# Shaping a minibinder against a bacterial thioredoxin family protein

The target was a bacterial thioredoxin family protein, possibly one domain of a longer chain. Its site consisted of a short helix and nearby loops.

Target sequence: MPKVQVEFINTCASCAEHEVNIKNAVEKYGDDVELKIYHAGKDVGYLKKYGMIFKGTMIINGRQKIDNLTKKNIEEAIDAAVRSNNS

Starting binder, 64 residues: SELADLEELKRVLRRGLRRMRKGQIEDASPKMYRFYLRNYRITVRKIRKLKGEDDEEDDDDELD

Predicted structure:
């Protein structure tokens, strides 16, 4: 039962909206999506995998990195990943 | 190994901190700089501990 892995690296106060949008977008898929959120300033667990991150970045399945986030591209990327995983 | 992982982390942090000091990072903030600098210092201390070194090297000089 493979799940889509969504990670978000929250780098600043302006990223709070992105965090909310990501949480809302993943809730629609229940157990099909796993979400991990790192807060820069508290968590450094992403550094070994992804290096230094300077702005809010969503990462799908450890491979697709998306910055310059919008509500639309968050929703589209997660939906595309879930549909690809279900194929 | 733990030491090899820490050395790699040190290299990642050093490179990024140098770019931030040079003004090469879009959207970098003083808060993010201090966060990564703190983690760089912690990483260097862990490496020194694993190597059994007690030298009081100034790790900020490596960033210049």
């Amino acid at each position: 039962m493979p799940k889509v892995q969504v990670e978000f690296i929250n780098t600043c106060a302006s990223c709070a909206e992105h965090e909310v949008n990501i949480k809302n977008a993943v809730e629609k898929y229940g157990d099909d999506v796993e979400l991990k959120i790192y807060h820069a300033g508290k968590d450094v667990g992403y550094l070994k995998k992804y290096g230094m991150i300077f702005k809010g970045t969503m990462i799908i399945n450890g491979r697709q990195k998306i910055d310059n986030l919008t509500k639309k591209n968050i929703e589209e990327a997660i939906d595309a990943a879930v549909r690809s995983n279900n194929s | 190994s733990e030491l090899a992982d820490l050395e790699e982390l040190k290299r990642v942090l050093r490179r990024g901190l140098r770019r931030m000091r040079k003004g090469q990072i879009e959207d970098a903030s003083p808060k993010m700089y201090r966060f990564y600098l703190r983690n760089y210092r912690i990483t260097v201390r862990k490496i020194r501990k694993l190597k059994g070194e007690d030298d009081e090297e100034d790790d900020d000089d490596e960033l210049d």

The target's helix supplied V44, Y46, L47 and K48, and its loops supplied T11, A40 through K42, and G51 through K55. All structures and binding effects here came from computation, not measurement. At each step, a script edited the parent, meaning the best design so far.

## The binder's helices and connecting loop

Step 1 changed V to Y at position 12 in the first helix and Y to V at position 36 in the second. Predicted affinity sank below the parent's. The edits exchanged small branched and large aromatic side chains, but neither design had a reliable placement on the target, so contacts could not explain the loss.

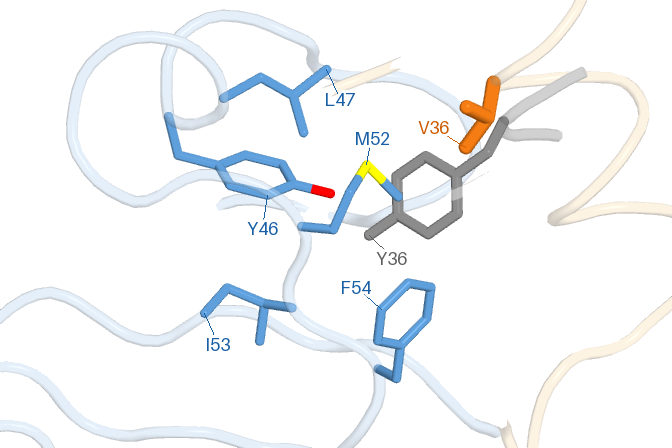
Y to V at position 36, with the old side chain gray, the new one orange, and target Y46, L47, M52, I53 and F54 blue. Each close-up shows one of several predicted models, with close polar atoms joined by dashes; some don't hold up in repeat predictions, and the text doesn't count them.

Step 2 changed E to L at loop position 26 and N to L at position 39 in the second helix. Computed affinity was roughly maintained. Two polar side chains became hydrophobic without settling where the binder sat.

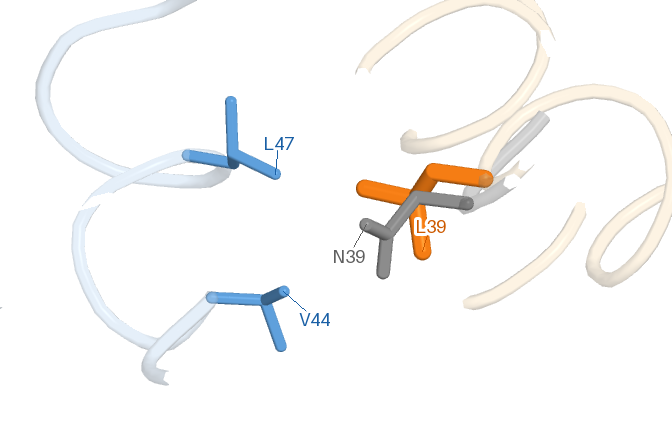
N to L at position 39, with target V44 and L47.

Step 3 changed I to F at loop position 25 and Y to M at position 36. Our model suggested little effect on recognition. The loop gained a ring and the helix lost one, while placement remained uncertain.

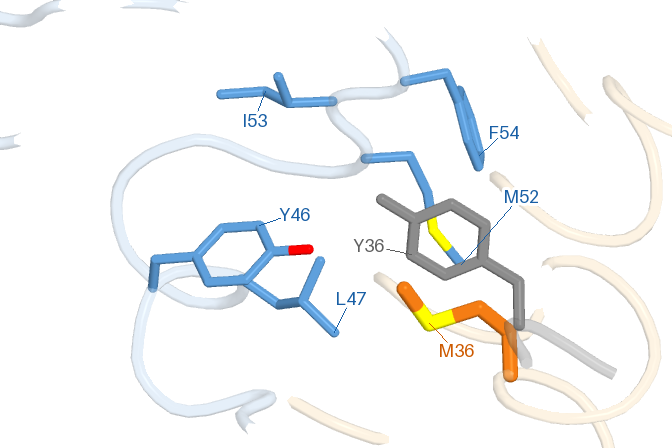
Y to M at position 36, with target Y46, L47 and M52 through F54.

Step 4 changed D to Q at loop position 27 and Y to D at position 36. Predicted affinity fell below the parent's, again without trustworthy contacts. Position 36 may have preferred a large hydrophobic residue, since M was tolerated while V and D accompanied losses, but none was tested alone.

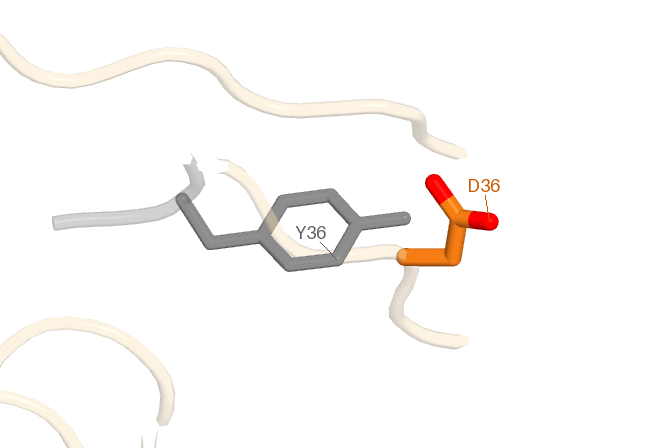
Y to D at position 36, with the old binder laid onto the new pose and no target residue near enough to draw.

Step 5 changed I to S at position 25 and D to E at position 60 in the tail. Computed affinity held about steady. The loop side chain shrank and the tail kept its charge, with the binding geometry still unresolved.

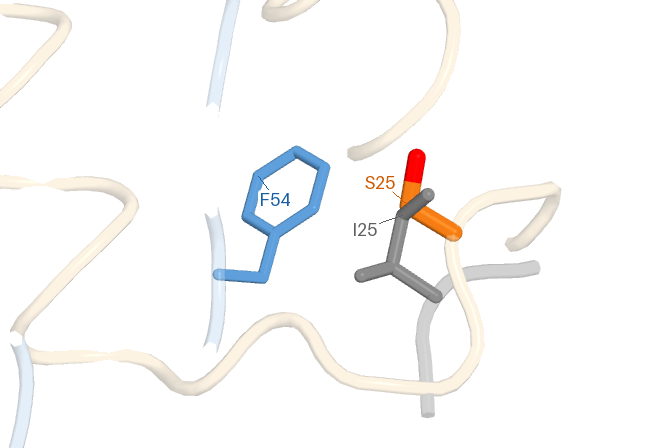
I to S at position 25, with target F54.

Step 6 changed L to M at position 13 in the first helix and again I to S at position 25. Our model suggested essentially unchanged recognition. The more flexible methionine brought no dependable placement, and the starting design remained the parent.

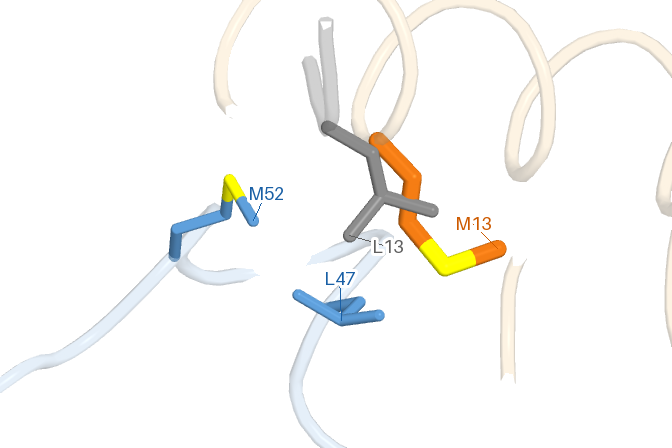
L to M at position 13, with target L47 and M52.

## The first helix opposite target L47 and M52

Step 7 changed L to I at position 9 and V to I at position 12. Predicted affinity rose above the parent's, and both edits were carried forward. The binder now adopted a defined position, with its I12 resting against target L47 and its I9 grazing target L47 and K48. Isoleucine branches closer to the backbone than leucine and reaches farther than valine, so the pair may have fitted this hydrophobic patch better. Neither edit could be credited alone.

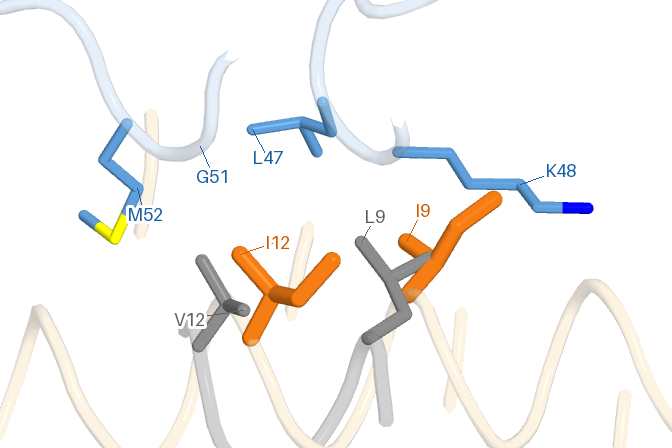
L to I at position 9 and V to I at position 12, with target L47, K48, G51 and M52.

Step 8 changed L to W at position 13 and G to I at position 16. Computed affinity decreased sharply, and the parent stayed. Binder L13 had lain against target L47 and M52, with binder G16 just brushing the latter; afterward, the binder could no longer be placed reliably. Both replacements added bulk to one helical face, which may have crowded the target away.

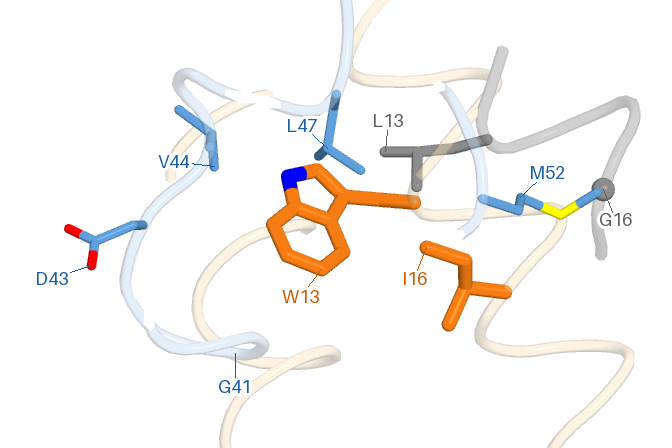
L to W at position 13 and G to I at position 16, with target residues including V44, L47 and M52.

## Both helices along target A40 through M52

Step 9 changed N to S at position 39 and D to P at position 54 in the tail. Our model suggested greatly enhanced recognition, and this variant became the parent. Binder N39 had leaned on target V44, whereas S39 hydrogen-bonded to the backbone of target G41. Glycine leaves its backbone accessible, which plausibly suited serine's short hydroxyl-bearing side chain.

Elsewhere, binder I9, M20 and R38 gained packing against target L47, M52 and G41, respectively. Binder I12 lost its packing against target L47, and binder D27 lost a salt bridge to target K55. Binder position 54 made no lasting contact before or after, so serine seemed the likelier cause, although it was not isolated.

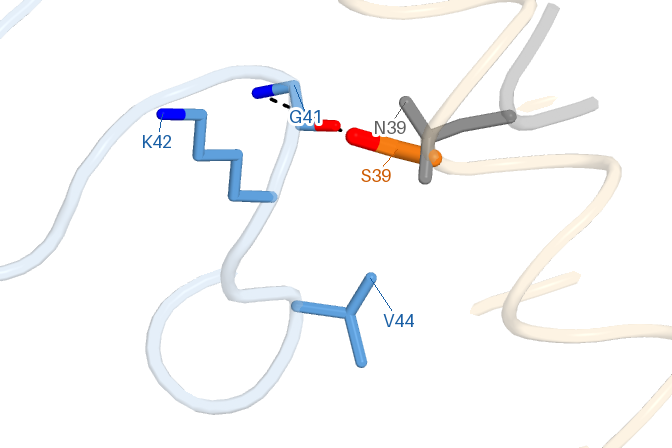
N to S at position 39, with target G41, K42 and V44.

Step 10 changed L to K at position 13 and L to F at position 17, both in the first helix. Predicted affinity sank far below the parent's. Binder L13 had contacted target L47, and K13 reached both L47 and M52, while position 17 only skimmed target M52 either way. Despite some new contacts, including a salt bridge from binder E8 to target K48, binder I9, M20 and M32 lost packing against target K48, M52 and T11, respectively. Placing a charge against hydrophobic residues may have been costly, though the added ring could also have contributed.

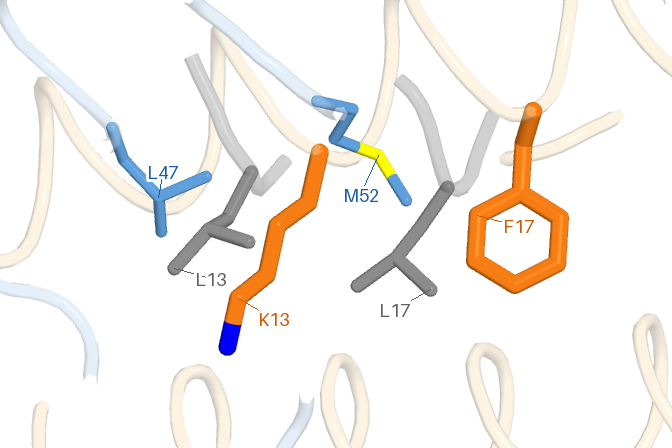
L to K at position 13 and L to F at position 17, with target L47 and M52.

Step 11 changed I to T at position 25 and I to L at position 42 in the second helix. Computed affinity decreased, and the edits were dropped. Binder position 25 stayed against target F54, but L42 scarcely reached target K42, where I42 had packed. Binder I9 and R38 also lost packing against target K48 and G41, respectively. Lysine has a hydrocarbon stem beneath its charge, and isoleucine's shape may have matched it better.

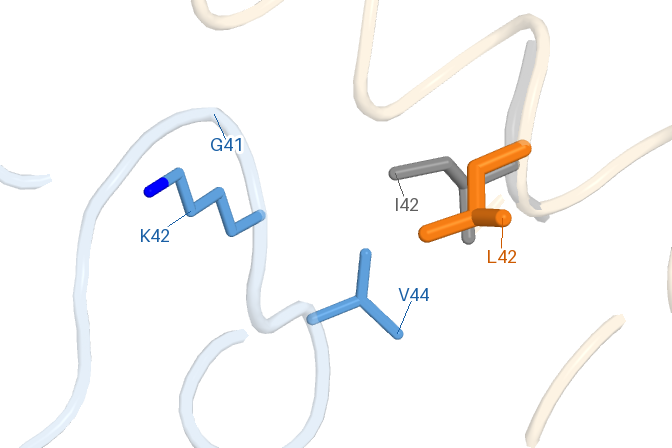
I to L at position 42, with target G41, K42 and V44.

Step 12 changed F to I at position 35 in the second helix and D to P at position 59 in the tail. Our model suggested enhanced recognition, and both edits entered the parent. Binder F35 had covered target A40 and G41; I35 kept only A40, which binder Y36 now reached too. Removing the ring may have let the helix settle against this loop. Position 59 had no persistent contact in either form, but an indirect contribution remained possible.

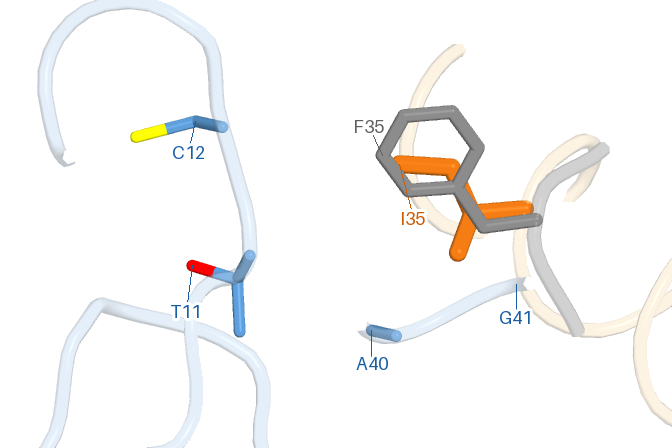
F to I at position 35, with target T11, C12, A40 and G41.

## The target helix and the F54 loop

Step 13 changed I to F at position 9 and G to V at position 16. Predicted affinity dropped far below the parent's. Binder I9 had nestled among target V44, L47 and K48, with binder G16 lightly touching target M52, but the variant had no reliable placement. As in step 8, crowding was plausible, though both steps paired the loss of glycine with a new aromatic residue, leaving the blame unresolved.

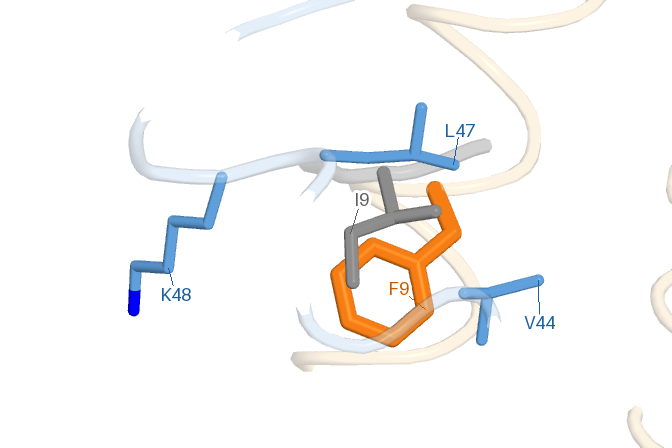
I to F at position 9, with target V44, L47 and K48.

Step 14 changed I to L at position 9 and S to N at position 39, restoring two starting residues. Computed affinity decreased relative to the parent. Binder L9 retained target V44 and L47 but lost K48, and binder N39 traded the hydrogen bond to target G41 for packing against V44. Binder D5, Y36 and R38 also lost packing, and new contacts from binder E8, I12 and L13 apparently did not compensate. This supported keeping I9 and S39 without separating their effects.

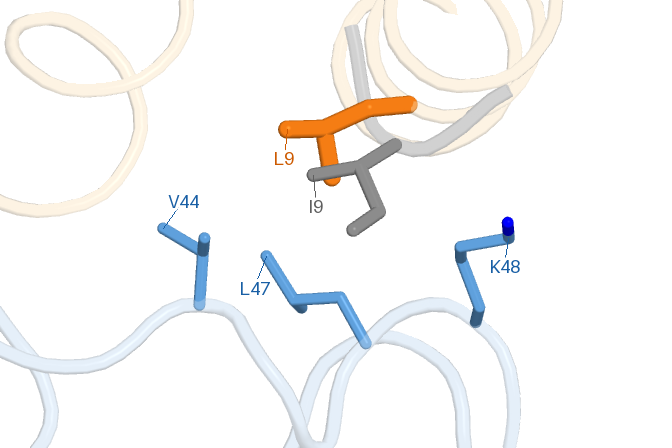
I to L at position 9, with target V44, L47 and K48.

Step 15 changed L to M at position 6 in the first helix and I to Q at position 25. Our model suggested little change in recognition, so the parent stayed. Binder M6 pressed against target V44, which L6 had only grazed, yet brought no evident benefit. Binder Q25 lay against target F54 as I25 had, consistent with a tolerant loop position.

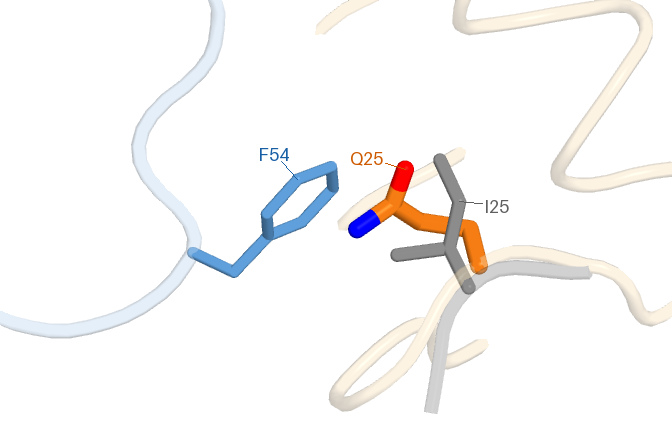
I to Q at position 25, with target F54.

Step 16 changed I to Q at position 9 and I to E at position 42. Predicted affinity fell far below the parent's. Of target V44, L47 and K48, binder Q9 kept only V44. Binder E42 lost steady contact with target K42 despite their opposite charges. Binder R38 also lost its hydrogen bond to target G41, although binder D27 regained its salt bridge to target K55. Polar side chains probably substituted poorly for hydrophobic packing at one or both positions.

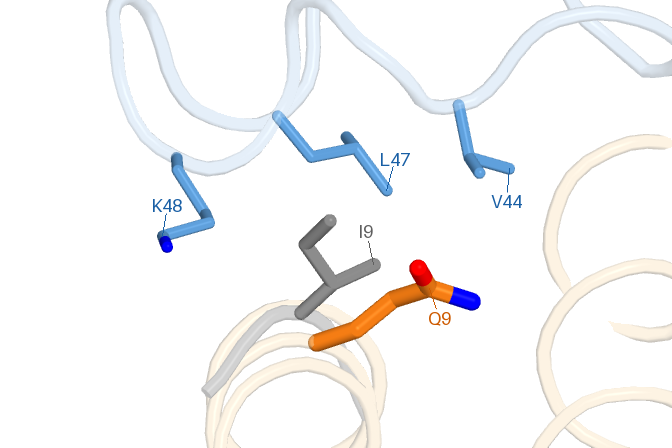
I to Q at position 9, with target V44, L47 and K48.

## The whole interface

The best design came from step 12 and was predicted to bind far better than the start, with a confidently modelled interface. Its new residues were I9, I12, I35, S39, P54 and P59.

Final binder: SELADLEEIKRILRRGLRRMRKGQIEDASPKMYRIYLRSYRITVRKIRKLKGEPDEEDPDDELD

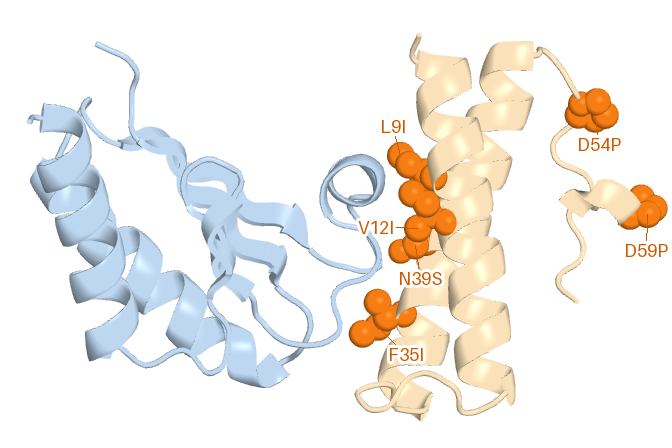
The final complex, with the target pale blue, the binder pale orange, and side chains differing from the start as orange spheres.

On the binder's first helix, the predictions favored medium-sized hydrophobic side chains: I9 against target V44, L47 and K48, and L13 against target L47. Nearby, the binder's acidic D5 formed a salt bridge with target K48.

On the second helix, they favored isoleucines at positions 35 and 42, against target A40 and K42, and the small polar S39, which joined binder R38 in hydrogen-bonding to the backbone of target G41. The binder's aromatic Y36 contacted target A40 and M52 through F54, and hydrogen-bonded to target Y46 and the I53 backbone. Binder M20, I25, D27 and M32 gathered around target F54, with position 25 appearing permissive.

Although edits always came in pairs, the predictions favored avoiding extra bulk at binder positions 9, 13 and 16, polar or charged residues at 9, 13 and 42, and short side chains at 36.